# Mutating a minibinder against a transhydrogenase alpha subunit-like protein

The target was an NAD/NADP transhydrogenase alpha subunit-like protein from Azospirillaceae, possibly a single domain of it: MLDFRTHDDSMGQSTPTIEPSDSRHVIALAAGVPKVATVPTGARRVLISATADVWLQYGAAAALPTGDVLTGSAPELNPSARMVKGIPSLGLVSATECLVNLCFYG

The starting binder was a 91-residue helical miniprotein: SNAENSLRAYASSFAFLARNTDDPEKRRAFRRAARRLRRILARGDERLMRRADRLFQRLERRFERENGPDGGSKEDMYRMARAFMDFARRQ

The predicted pose of the binder on its target:
Amino acid sequence: MLDFRTHDDSMGQSTPTIEPSDSRHVIALAAGVPKVATVPTGARRVLISATADVWLQYGAAAALPTGDVLTGSAPELNPSARMVKGIPSLGLVSATECLVNLCFYG
Amino acid sequence: SNAENSLRAYASSFAFLARNTDDPEKRRAFRRAARRLRRILARGDERLMRRADRLFQRLERRFERENGPDGGSKEDMYRMARAFMDFARRQ
């Protein structure tokens, strides 16, 4: 699994570019049907994108929110990138049929 | 992941599906499953919650083996709702 590295410019400053992941997954979601994706062994970071709004939960199944969730444990809407070291799974759910792309890095 | 979070996710999903399913039989099954899960969660019966969560995990694995890339469909959720209600009656 490729390491998540930024690349330096000619002045030694880190740029916003990274290499494509060699551990890319697509998960199909039916509207309202949750899925749990396994985080691959050795993964430390993930890039996340989807064709519709997606709720993510870390280490558990994701629940579609129906109102206020003020406990601090709410699922996250449309995260783009997260550290996942020590997290065994990502819970996914959407109110809309869609595809979720997960790109893992070491 | 704990059993309580898993059951809350399924209860929310069954409730969503009940509101978004035209078939009366499936709609009733989803509604009944959501309602029963909410009762289990409200009572806080940890042993029953863990048993229900294990049932859902077993069914997900079974449906994935049977359906392959088509797994995780609304039809699988209907089958899950019915199996859960059978399980709940035996408790």

The site on the target combined strand residues, notably Val33 to Val36, with loops that included Ala30 to Gly32 and the alanine-rich stretch from Gly59 to Leu64. The binder met it mainly through helix 1, with help from helix 4 and the preceding loop. All structures and changes in binding here came from computation, not experiment. Each mutant was compared with the reference, meaning the best design up to that point.

## The binder's loop and helix 1

S73T added a methyl group to the binder's loop residue Ser73, which only grazed the target's Ala30 and Val33. Predicted affinity fell sharply. The mutant could not be placed reliably on the target, and such faint contacts did not explain why.

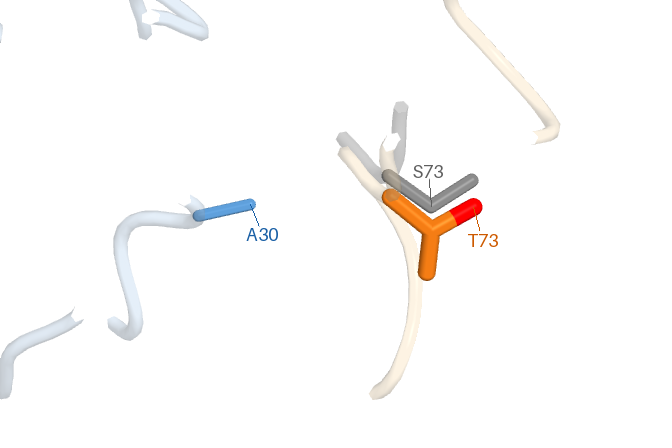
S73T near the target's Ala30, with the old side chain in gray, the new one in orange and target residues in blue. These views use one predicted model apiece and draw its polar contacts as dashes; only those that persist from model to model count as bonds in the text.

S12E replaced Ser12 in helix 1, which hydrogen-bonded to the backbone of the target's Leu64. The result was a large predicted loss, with no dependable binding mode. A long, charged side chain may have fitted poorly so close to the target's main chain.

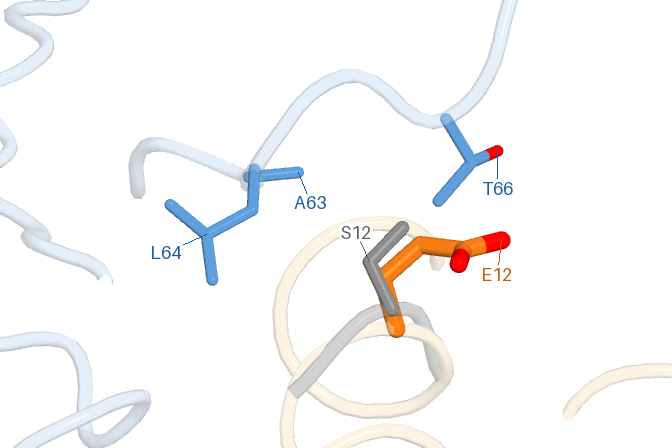
S12E with the target's Ala63, Leu64 and Thr66.

## Helices 3 and 4

In helix 3, E60L swapped out a glutamate that just brushed the target's Pro34. The mutation was predicted to be neutral, so the reference stayed. Leucine made no lasting contact, suggesting that removing the charge and adding a hydrophobic group was not enough to engage the target.

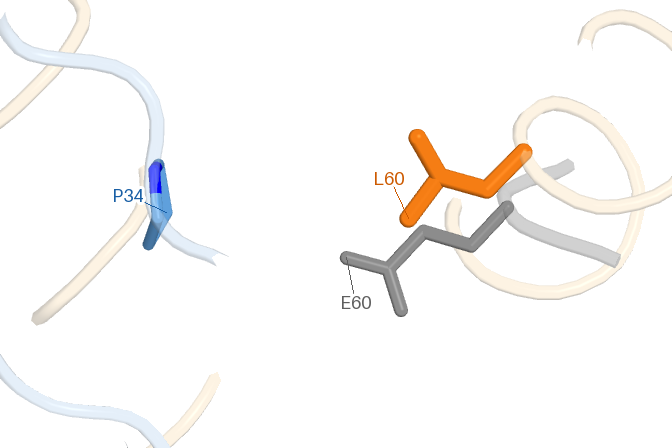
E60L beside the target's Pro34.

Met77 in helix 4 rested against the target's Val33 and Pro34, and M77Q made it polar. This mutant was far inferior by the score, and its placement became uncertain. Glutamine has a similar length, but its amide was probably a poor partner for those nonpolar side chains.

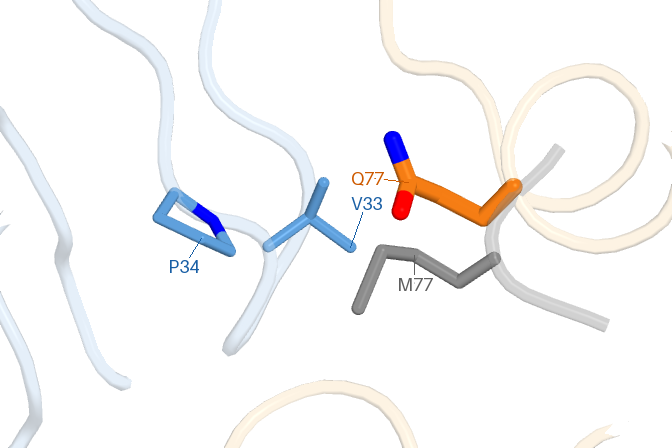
M77Q with the target's Val33 and Pro34.

K74F put an aromatic ring in place of Lys74, a helix 4 residue in marginal contact with the target's Ala30 and Val33. It underperformed badly in silico. No trustworthy complex emerged, and the lysine's contacts offered little explanation.

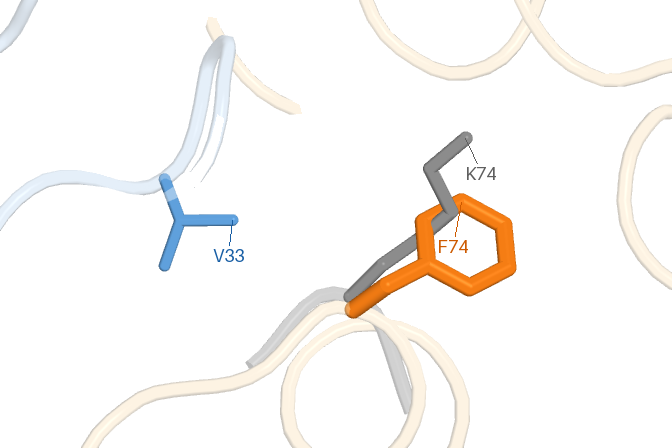
K74F, overlaid on the earlier design's pose, with the target's Val33.

## Around the target's Gly32 to Val36

S13G removed the side chain of the binder's Ser13, which hydrogen-bonded to the target's Gly32 backbone and lay against Pro34. The mutation was predicted to be strongly deleterious, leaving no well-defined pose. Glycine has no hydroxyl, offers little packing and tends to destabilize helices, and any of these could have mattered.

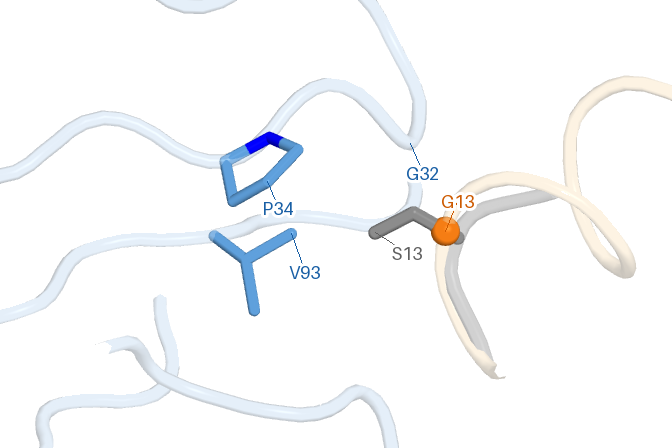
S13G, overlaid on the earlier design's pose, with the target's Gly32, Pro34 and Val93.

G71D altered the binder's loop at Gly71, whose backbone hydrogen-bonded to the target's Lys35. Predicted affinity dropped steeply, and the binder's position was left unresolved. Aspartate might look attractive near a lysine, but its charge or shape may have disturbed a contact made through the main chain.

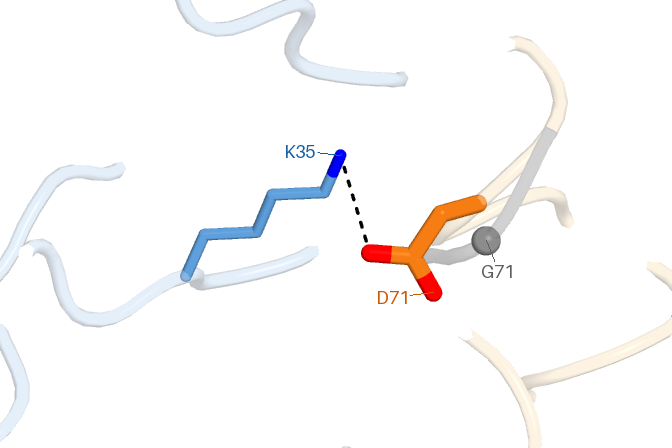
G71D beside the target's Lys35.

E60Q turned the binder's Glu60, with its glancing contact to the target's Pro34, into an amide. This gave a large predicted gain and became the reference. Gln60 lay along the target's Lys35 and hydrogen-bonded to the backbone of Val36. At the start of helix 1, the binder's Asn2 gained packing and a backbone hydrogen bond with the target's Gly59, while Ser6 bonded to the target's Ala61 backbone.

Glutamine can donate a hydrogen bond, which neither charged glutamate nor leucine side chains can. That plausibly let it engage the strand and settle the binder more broadly.

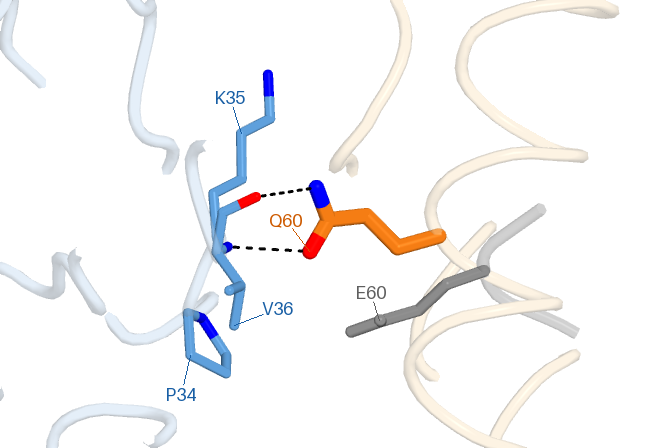
E60Q with the target's Pro34, Lys35 and Val36.

## Helix 1 and the target's alanine-rich loop

In the E60Q reference, the binder's Ser12 touched the target's Ala63 and bonded to the Leu64 backbone. S12L made it larger and hydrophobic. The mutant underperformed by a wide margin in silico. Leucine kept the Ala63 contact but lost the hydrogen bond, and the binder's Phe16 came away from the target's Ala95. The extra bulk may have shifted the helix.

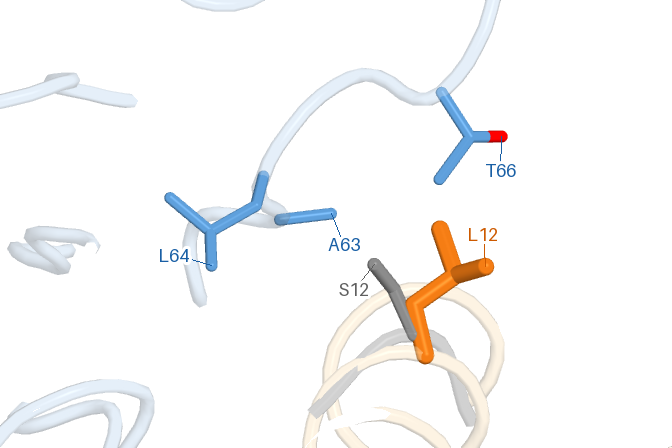
S12L with the target's Ala63, Leu64 and Thr66.

S12M replaced the same serine with a more flexible hydrophobic residue. A large predicted loss followed. Methionine reached the target's Pro65 and Thr66 instead of Ala63 and Leu64, and the binder's Phe16 again lost Ala95. Together with glutamate and leucine, this suggested that long side chains did not suit the position.

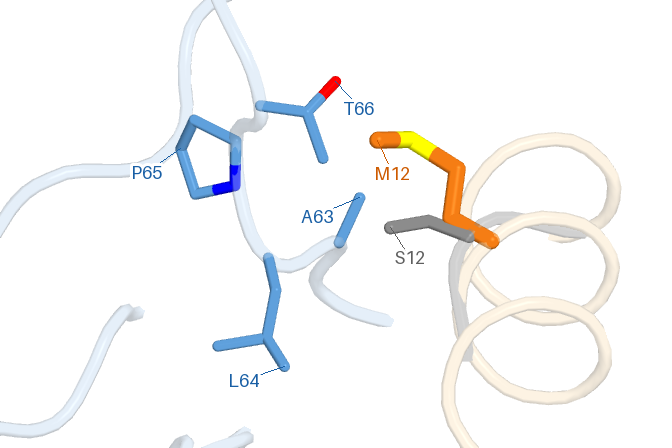
S12M with the target's Ala63, Leu64, Pro65 and Thr66.

The binder's Ala9 nestled against the target's Ala61, Ala62 and Ala63, and A9T gave it a branched, polar side chain. By the score, this was much inferior. Threonine kept those contacts, reached the target's Pro34 and hydrogen-bonded to the Ala61 backbone, as did the binder's Asn5. However, binder residues Asn2 and Ser6 lost their hold on the target's Gly59 and Ala61. The larger residue probably displaced the start of the helix, so new local contacts were a poor guide to the overall result.

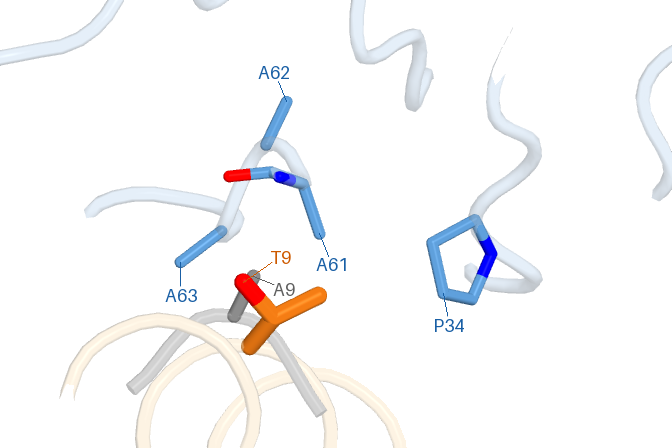
A9T with the target's Pro34, Ala61, Ala62 and Ala63.

Y10F removed the hydroxyl from the binder's Tyr10, which sat against the target's Pro34 and Ala61. Predicted affinity fell a long way. Phenylalanine retained only Pro34. The binder's Asn5 picked up the target's Ala60, but the Asn2 and Ser6 contacts with the target's Gly59 and Ala61 disappeared. Tyrosine's extra reach may have helped hold the helix against that loop, although no hydrogen bond from it to the target was seen.

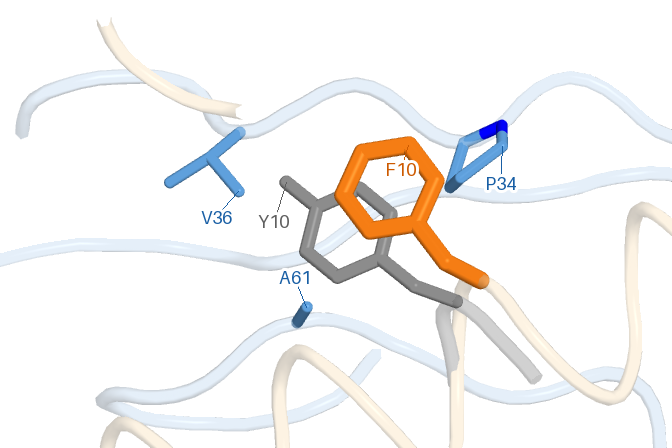
Y10F with the target's Pro34, Val36 and Ala61.

## The binder's loop and the middle of helix 1

G71S added a small polar side chain to the binder's Gly71, still bonded through its backbone to the target's Lys35. The mutant plainly outperformed the reference in silico, and E60Q+G71S took over that role. The hydrogen bond remained and no new contact explained the gain. Serine may have steadied the loop without aspartate's charge, though G71D had been tested on a different reference.

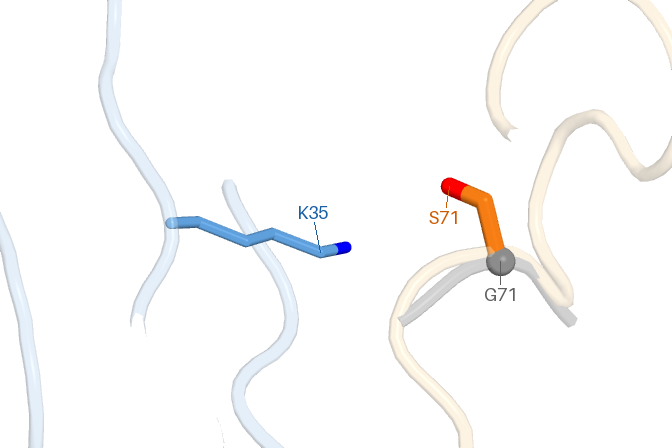
G71S beside the target's Lys35.

F16W enlarged the binder's Phe16, which fitted against the target's Ala31, Gly32 and Leu64. This was predicted to be deleterious, though less severely than the earlier losses. Tryptophan touched the same residues, while the binder's Gln57 lost contact with the target's Val36. The bigger ring may have nudged the binder out of position without finding new partners.

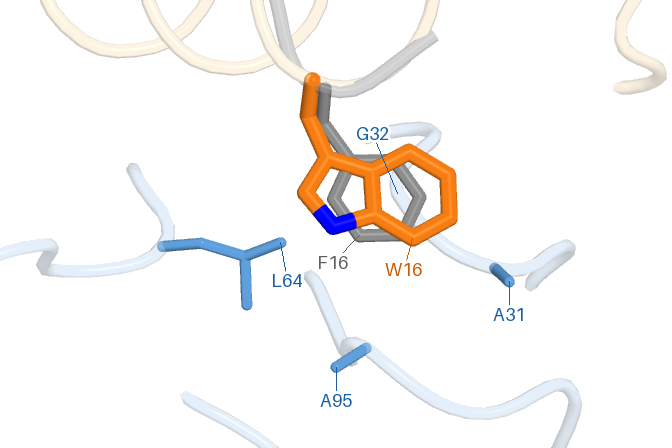
F16W with the target's Ala31, Gly32, Leu64 and Ala95.

S12T added a methyl group to the binder's Ser12, the hydrogen-bond partner of the target's Leu64 backbone. Predicted affinity was essentially unchanged, and serine was kept. Threonine traded that bond for packing against Leu64, and the binder's Met77 lost the target's Pro34. Across the substitutions at position 12, small size therefore seemed to matter more than the hydrogen bond itself.

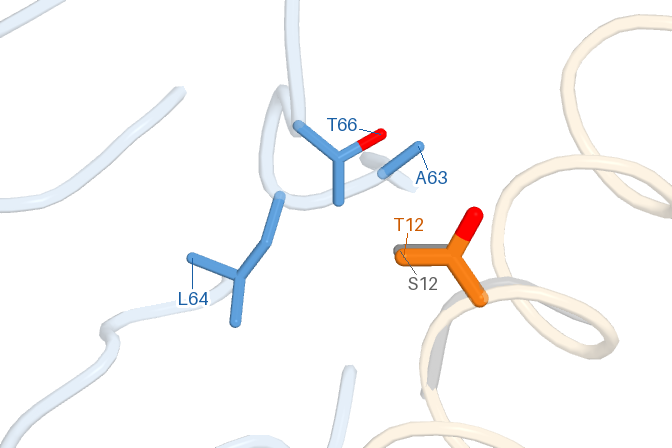
S12T with the target's Ala63, Leu64 and Thr66.

S73T was tried again, this time on E60Q+G71S, where the binder's Ser73 only skimmed the target's Val33. It was predicted to be neutral and was not carried forward. Threonine made the same faint contact. The contrast with its earlier large loss suggested that the effect depended on the rest of the design, which may now have been more firmly seated.

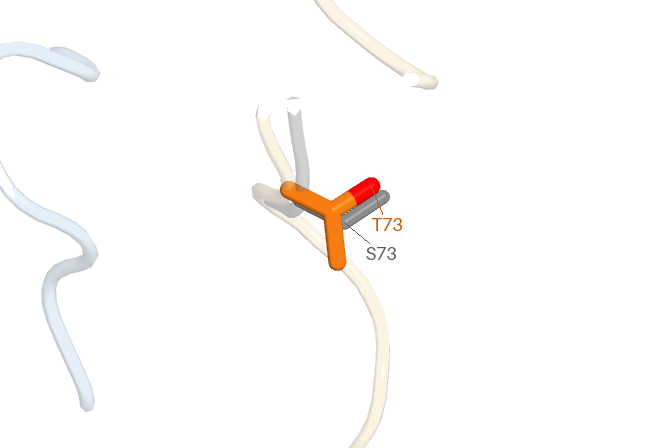
S73T, with no target residue close enough to be drawn.

## What the target asks of a binder

The best design overall was E60Q+G71S, far superior to the start by the score and with a confidently predicted interface: SNAENSLRAYASSFAFLARNTDDPEKRRAFRRAARRLRRILARGDERLMRRADRLFQRLQRRFERENGPDSGSKEDMYRMARAFMDFARRQ

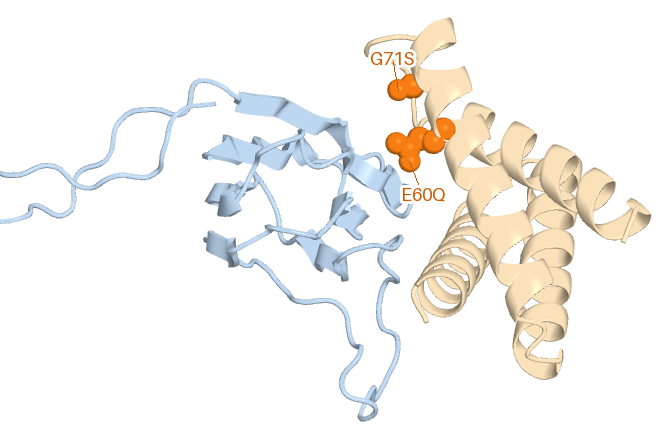
The final complex, with the target in pale blue, the binder in pale orange and the side chains that differ from the start as orange spheres.

Along helix 1, the predictions favored small residues close to the target's loops: alanine at 9, serine or threonine at 12, and serine over glycine at 13. Tyr10 bridged the target's Pro34 and Ala61, and Phe16 covered Ala31, Gly32 and Leu64. The binder's Met77 supplied nonpolar packing against the target's Val33 and Pro34, joined at Val33 by the untested Leu17.

At the target's Lys35 and Val36, the predictions favored a neutral hydrogen-bond donor, glutamine, at binder position 60, and serine at 71 with its backbone bond intact. The binder's Gln57 also touched Val36, and its Arg61 bonded to Val36 and Thr38, though neither was mutated.

The predictions disfavored extra bulk at binder positions 9, 12 and 16, acidic residues at 12 and 71, phenylalanine at 10 or 74, and a polar amide at 77. They also argued against changes that pulled the binder's Asn2 and Ser6 off the target's alanine-rich loop, even when those changes added contacts nearby.